Side-chain substitutions in a minibinder against a Cellulomonas YdhG-like domain-containing protein

The target, a YdhG-like domain-containing protein from Cellulomonas, is represented by this sequence: MSIDEYVAALPADQAAVATALRSRIDAGLPDAEGRMWHGHPVWLRGDDPVAGFKAFPRWVTLLLWHGSEVTEATDALTASADGTRWSLKITAPDEVDESALDGWLTQLAR

The starting binder has this sequence: MLTDKEAQAEVQKLAAKYWKRVKAGEITYEEGLALLIAEARARGYDSIDVEEIKFIFFLTKRESQR

Predicted complex (target, then binder):
């Protein structure tokens, strides 16, 4: 299954969120390869996951593996126990804050 | 009562705890997942559904193997 096929199978709202996330991540992480990785889209630099997302029935979770490097948006993001992964639940396309997302991706790009 | 964000953070801590036991060979992955779900419910983290908990545990495993 490709990322295209993954997104095409989603309900309309999740597909719209996924499309927006995919477009911004592709642009913001030009040195990362986007592929299906363990059942959901992930952008990796080599073997190092940087960003991705996972669709659920009523939302899409954005994933950032270097979220500790993102300073201004930490209140919006939820950290894993060891701080290596950060996430945000997005329930509708109008909840995608593209300016914030672009800012996070700029910081993750080095 | 915890917010969804706070409940997610607490589930992340529990996932790390049970993954450590799975990695040590004390319990299987499925046993660790079942214990994680049971404790999250016992602590009242009902706003985090089972599929979300499963994904958190899966990510905890995947990141450990990275």
């Amino acid at each position: 299954m490709s990322i295209d096929e993954y997104v095409a199978a989603l309900p309309a709202d999740q597909a719209a969120v996924a499309t927006a996330l995919r477009s911004r991540i592709d642009a913001g992480l030009p040195d990362a390869e986007g592929r299906m990785w363990h059942g959901h889209p992930v952008w990796l630099r080599g073997d190092d996951p940087v960003a991705g997302f996972k669709a659920f029935p009523r939302w899409v979770t954005l994933l950032l593996w270097h979220g500790s490097e993102v300073t201004e948006a930490t209140d919006a993001l939820t950290a894993s126990a060891d701080g290596t992964r950060w996430s945000l639940k997005i329930t509708a396309p109008d909840e995608v804050d593209e300016s914030a997302l672009d800012g996070w991706l700029t910081q993750l790009a080095r | 009562m915890l917010t969804d964000k706070e409940a997610q953070a607490e589930v992340q801590k529990l996932a790390a705890k049970y993954w450590k036991r799975v990695k040590a060979g004390e319990i299987t992955y499925e046993e660790g997942l079942a214990l994680l779900i049971a404790e999250a419910r016992a602590r009242g983290y009902d706003s985090i559904d089972v599929e979300e908990i499963k994904f958190i545990f899966f990510l905890t495993k995947r990141e450990s193997q990275r």

All structures and outcomes described here are computed predictions, unverified by measurement.

1. For the R62H variant, binding probably persists about unchanged. In helix 3, binder R62 lies against target W37 and H38 and hydrogen-bonds to H40 and the W37 backbone. Histidine keeps only the W37 packing, suggesting that those hydrogen bonds are dispensable. The starting binder remains the parent sequence, which only an improvement replaces.

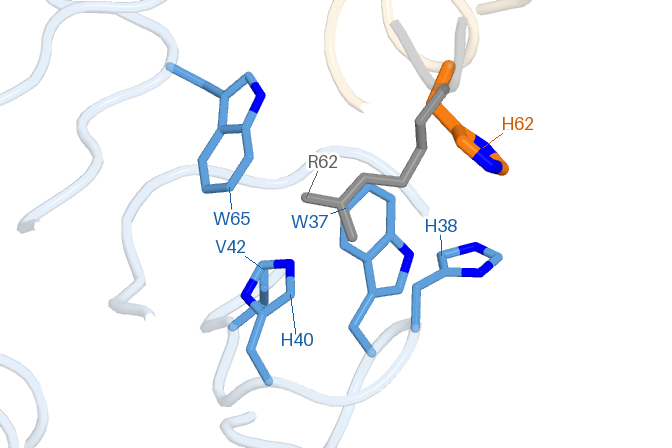
R62H is shown with the old side chain gray, the new one orange, and target W37, H38, H40, V42 and W65 blue. Throughout, dashed lines are the polar contacts of just the one model drawn; the text follows the consensus of the predictions, so the two can differ.

2. The Q8T/F55E variant is assessed here, and its predicted binding is far weaker than the parent's. Binder Q8 originally touches target K89, while binder F55 nestles among target H40, K54, F56 and L63. The variant cannot be placed reliably. A carboxylate may suit that largely nonpolar site poorly, though neither substitution is isolated.

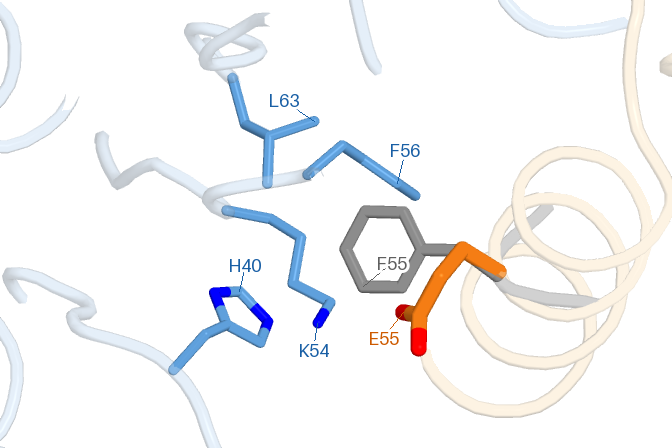
F55E is overlaid on the parent's pose, with target H40, K54, F56 and L63.

3. With K5D, predicted affinity is diminished. In helix 1, binder K5 touches target A76 and hydrogen-bonds to the backbone of D75 and L77. No dependable complex emerges with aspartate, which cannot donate such bonds and may be repelled by target D75.

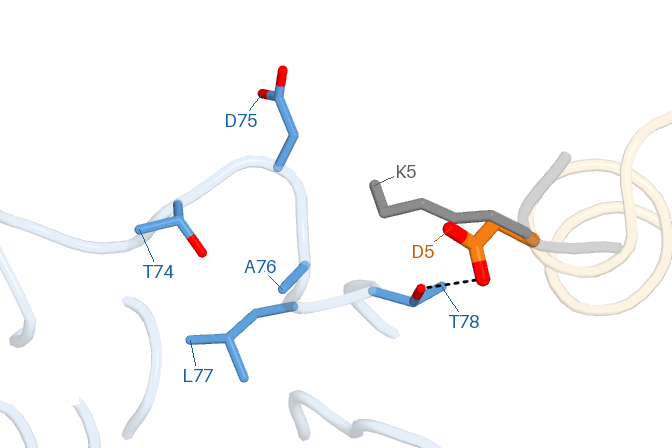
K5D appears beside target T74, D75, A76, L77 and T78.

4. K5S and L59F together give what is modelled as a far looser binder. Serine is probably too short to reach the target loop as lysine does, and phenylalanine may crowd target R85, where leucine rests. The variant's placement is uncertain, and either substitution could be responsible.

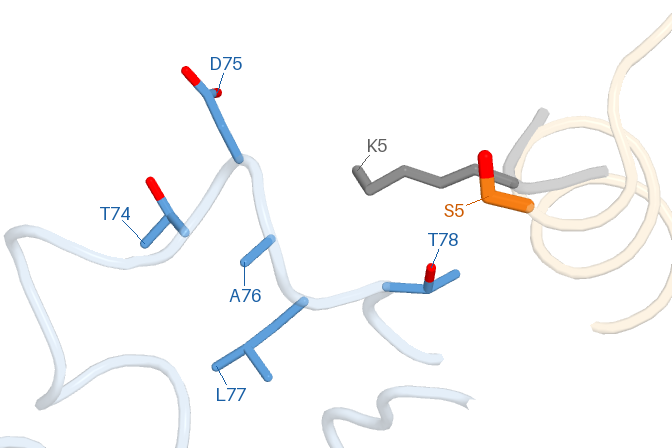
K5S is overlaid on the parent's pose, with target T74 through T78.

5. In the Q12E/R62W variant, predicted recognition of the target is far better. Binder E12 still touches target S80 and replaces a hydrogen bond to R85 with a salt bridge. Binder W62 gives up arginine's hydrogen bonds but keeps the contact with target W37, and binder Q8 gains contacts with target T78 and S87. Charge pairing and aromatic packing could each contribute. Both substitutions enter the parent sequence.

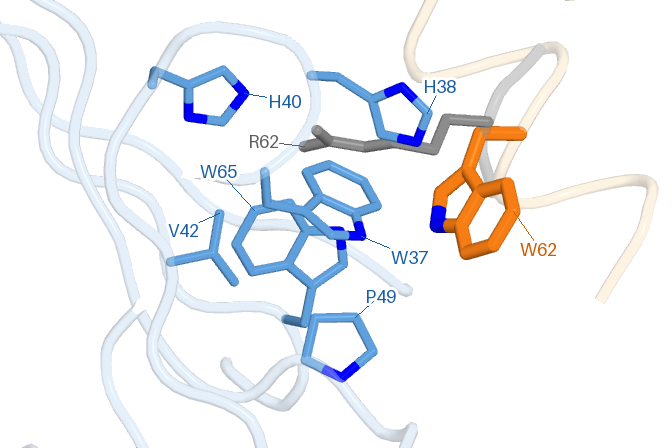
R62W appears with target W37, H38, H40, V42, P49 and W65.

6. Carrying F55A, the binder is expected to form a far weaker interaction. The binder shifts, and alanine touches target F56 and W59, abandoning H40, K54 and L63. A methyl group presumably cannot fill the space the ring occupies.

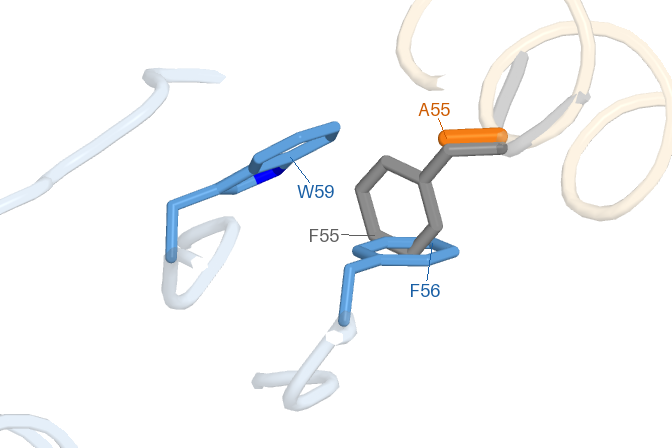
F55A appears with target F56 and W59, the parent overlaid on the variant's pose.

7. For the E52K variant, binding probably deteriorates sharply. Binder E52 lies against target F56 and W59 and forms a salt bridge with K89. The variant has no reliable placement, plausibly because lysine turns that attraction into repulsion.

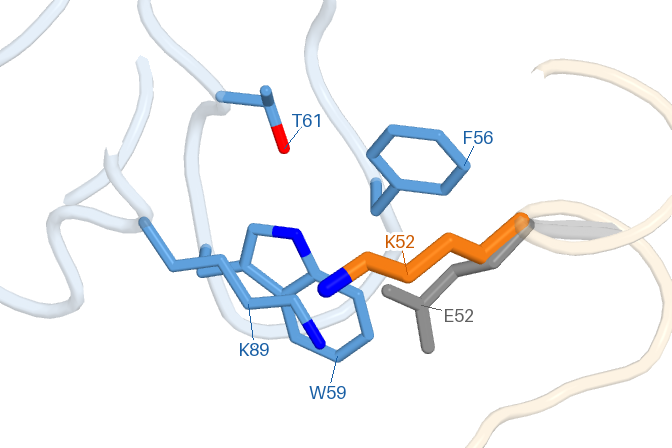
E52K is overlaid on the parent's pose, with target F56, W59, T61 and K89.

8. The K5I/F58M variant is assessed next, and its computed binding is weaker than the parent's. Binder K5 runs along target D75 through T78 and hydrogen-bonds to the L77 backbone, whereas isoleucine reaches only A76. Binder M58 keeps phenylalanine's contact with target H38 but loses W37. Either loss could matter.

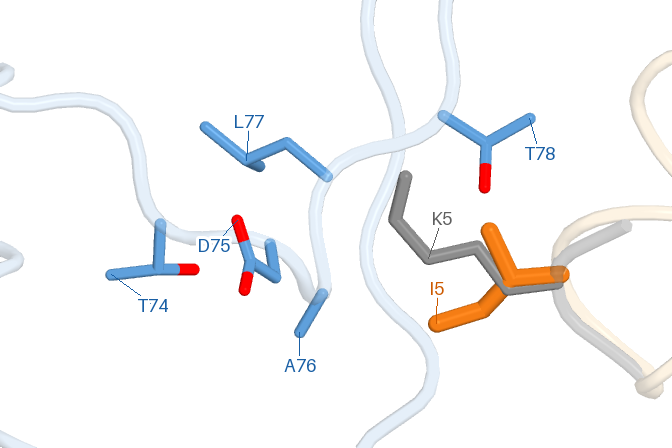
K5I appears beside target T74 through T78.

9. With K5S and E63F, predicted affinity is greatly diminished. Binder E63 hydrogen-bonds to target W65 and pairs with R85, neither of which phenylalanine can do, while serine shortens the side chain that grips the target loop. No trustworthy complex results, and the two effects cannot be separated.

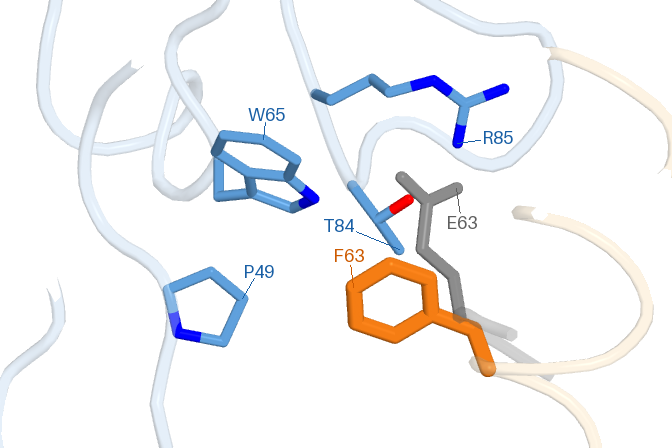
E63F appears with target P49, W65, T84 and R85.

10. E52I gives what is modelled as a far looser binder, with no well-defined placement. Isoleucine could in principle cover target F56 and W59 as glutamate does, but cannot pair with K89. Nonpolar surface alone therefore seems insufficient here.

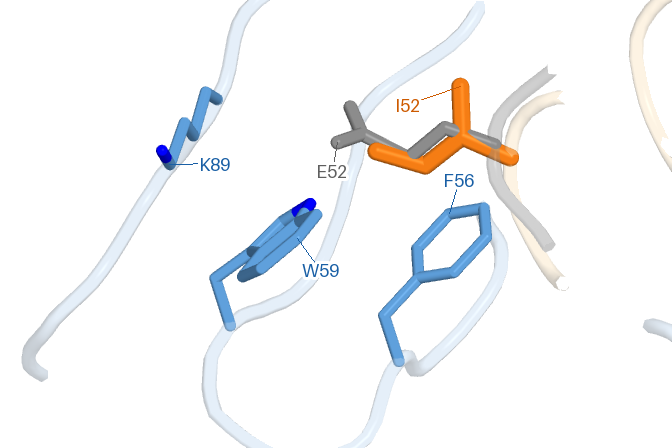
E52I appears with target F56, W59 and K89.

11. In the F55Q variant, predicted recognition is poorer. The binder sits differently, with glutamine touching target F56 and hydrogen-bonding to W59 and T61. These bonds apparently do not repay the loss of ring packing against target H40, K54 and L63.

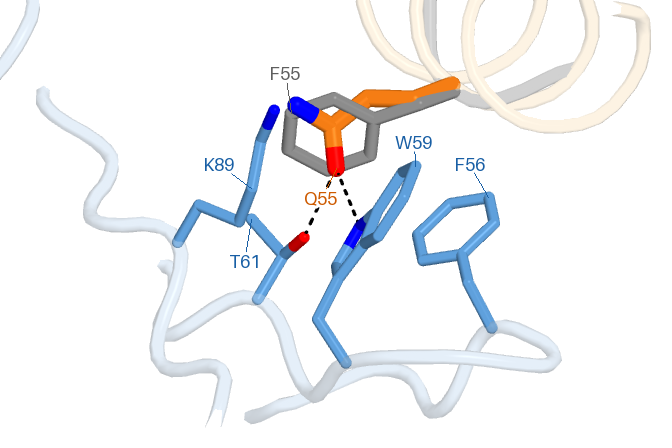
F55Q appears with target F56, W59, T61 and K89, the parent overlaid on the variant's pose.

12. Carrying F55H, the binder is expected to form a stronger interaction than the parent. Histidine preserves packing against target H40, K54 and L63 and adds a hydrogen bond to H40. Unlike alanine or glutamine, it retains a flat ring, which probably holds its polar atoms in a useful position. F55H joins the parent sequence.

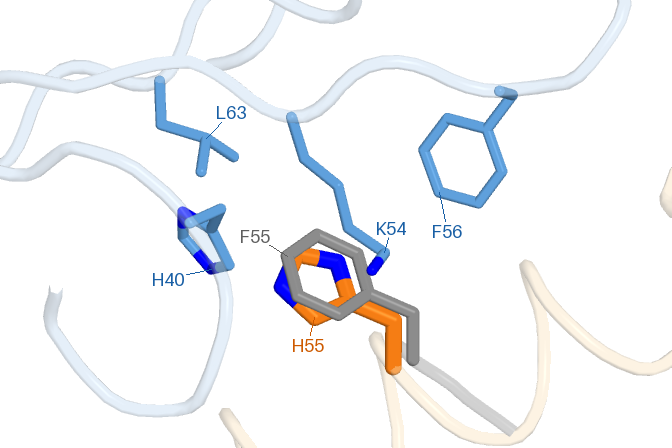
F55H appears with target H40, K54, F56 and L63.

13. For the E12V/E52H variant, binding probably deteriorates severely. The binder is repositioned, and the salt bridges to target R85 and K89 from these positions disappear. Binder V12 makes no lasting contact, while binder H52 touches target W59 and hydrogen-bonds to K89. Losing either charge could explain the decline.

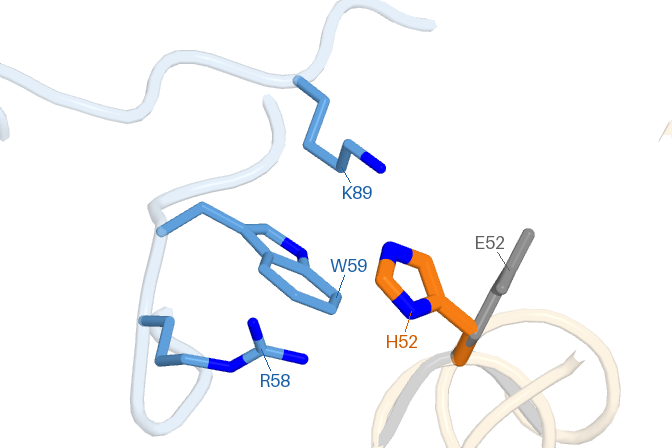
E52H appears with target R58, W59 and K89, the parent overlaid on the variant's pose.

14. The L59R/E63D variant is assessed here, and its computed binding is far weaker. Binder L59 and E63 both contact target W65 and R85. In the rearranged complex, arginine merely grazes target T78 and S87, and aspartate meets S80. Repulsion between arginine and target R85, or aspartate's shorter reach, may be the cause.

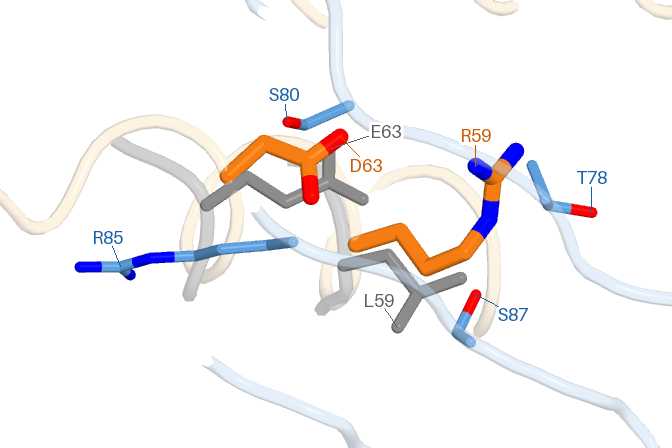
E63D and L59R appear with target T78, S80, R85 and S87, the parent overlaid on the variant's pose.

15. With T60V, predicted affinity is roughly retained. Threonine and the similarly shaped valine each only brush target R85, so the hydroxyl seems to contribute little. The parent sequence stays unchanged.

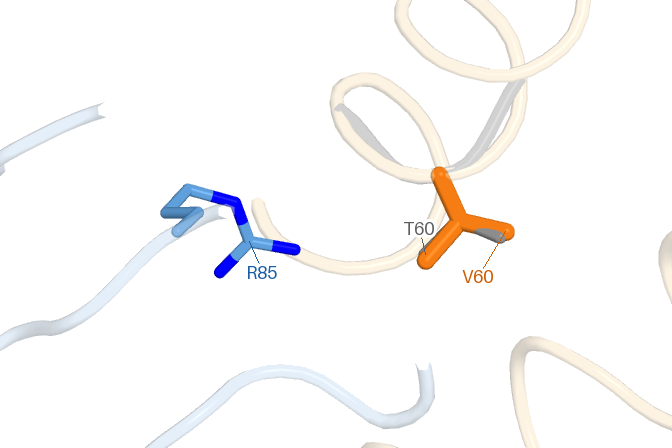
T60V appears beside target R85.

16. E52D and E63Q together give what is modelled as a far looser binder, differently seated. Binder D52 keeps the salt bridge to target K89 but loses F56 and W59. Binder Q63 leaves target W65 and R85 for S80. Reduced length at the first position and lost charge at the second are both plausible causes.

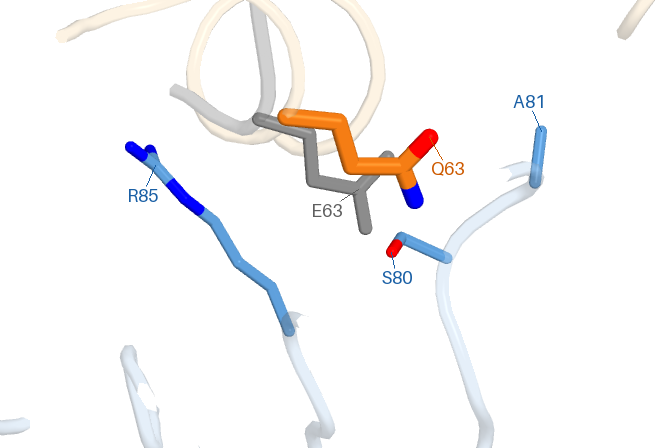
E63Q appears with target S80, A81 and R85, the parent overlaid on the variant's pose.

17. In the D4E variant, predicted recognition is essentially intact. Either acid rests against target K89 and forms a salt bridge with it, so the extra length appears to be tolerated. The substitution is not carried forward.

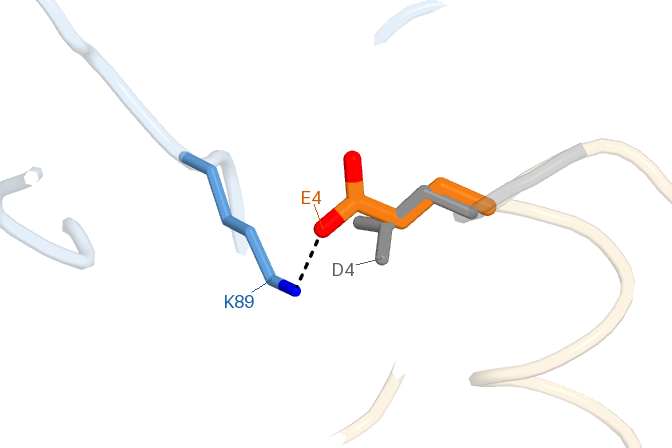
D4E appears beside target K89.

18. Carrying D49T and T60V, the binder is expected to form a stronger interaction than the parent. Before and after, binder loop position 49 only skims target W59, and binder position 60 only skims target R85, so the contacts do not explain the gain. Because T60V alone is about neutral, D49T probably contributes, by itself or in combination. Both are kept.

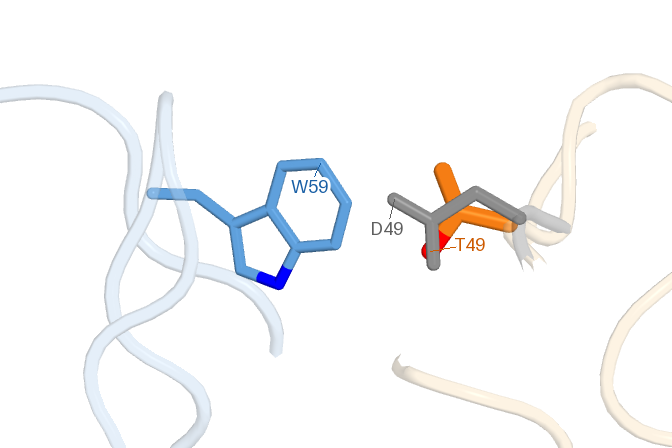
D49T appears beside target W59.

The best design carries Q12E, D49T, F55H, T60V and R62W. Its interface is modelled with confidence, and it is predicted to bind far better than the starting binder. Its sequence is: MLTDKEAQAEVEKLAAKYWKRVKAGEITYEEGLALLIAEARARGYDSITVEEIKHIFFLVKWESQR

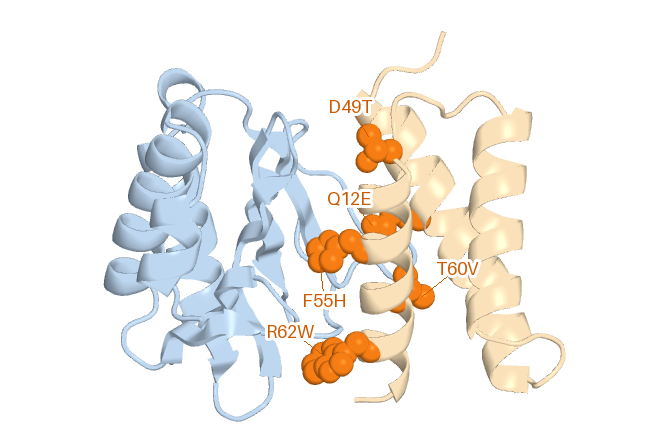
The final complex shows the target in pale blue and the binder in pale orange, with side chains that differ from the start as orange spheres.

Against this target, the predictions favor aromatic packing flanked by acidic side chains. In binder helix 3, position 55 prefers a ring against target H40, K54, F56 and L63, with histidine the best of those tried. Glutamate is favored at binder position 52, facing target K89, and at 63, facing target W65 and R85. Binder F58, L59 and W62 gather around target W37. In helix 1, the favored residues are either acid at position 4 for target K89, lysine at 5 for the target loop backbone, glutamine at 8 for target S87, and glutamate at 12 for target R85. The preferences at binder positions 8, 12, 58, 59 and 63, and for W62, rest on paired substitutions and are less certain.

The predictions disfavor removing the ring at binder position 55, placing a basic or nonpolar residue at 52, or putting an acid at 5. Peripheral positions such as 49 may also matter, even where little contact is visible.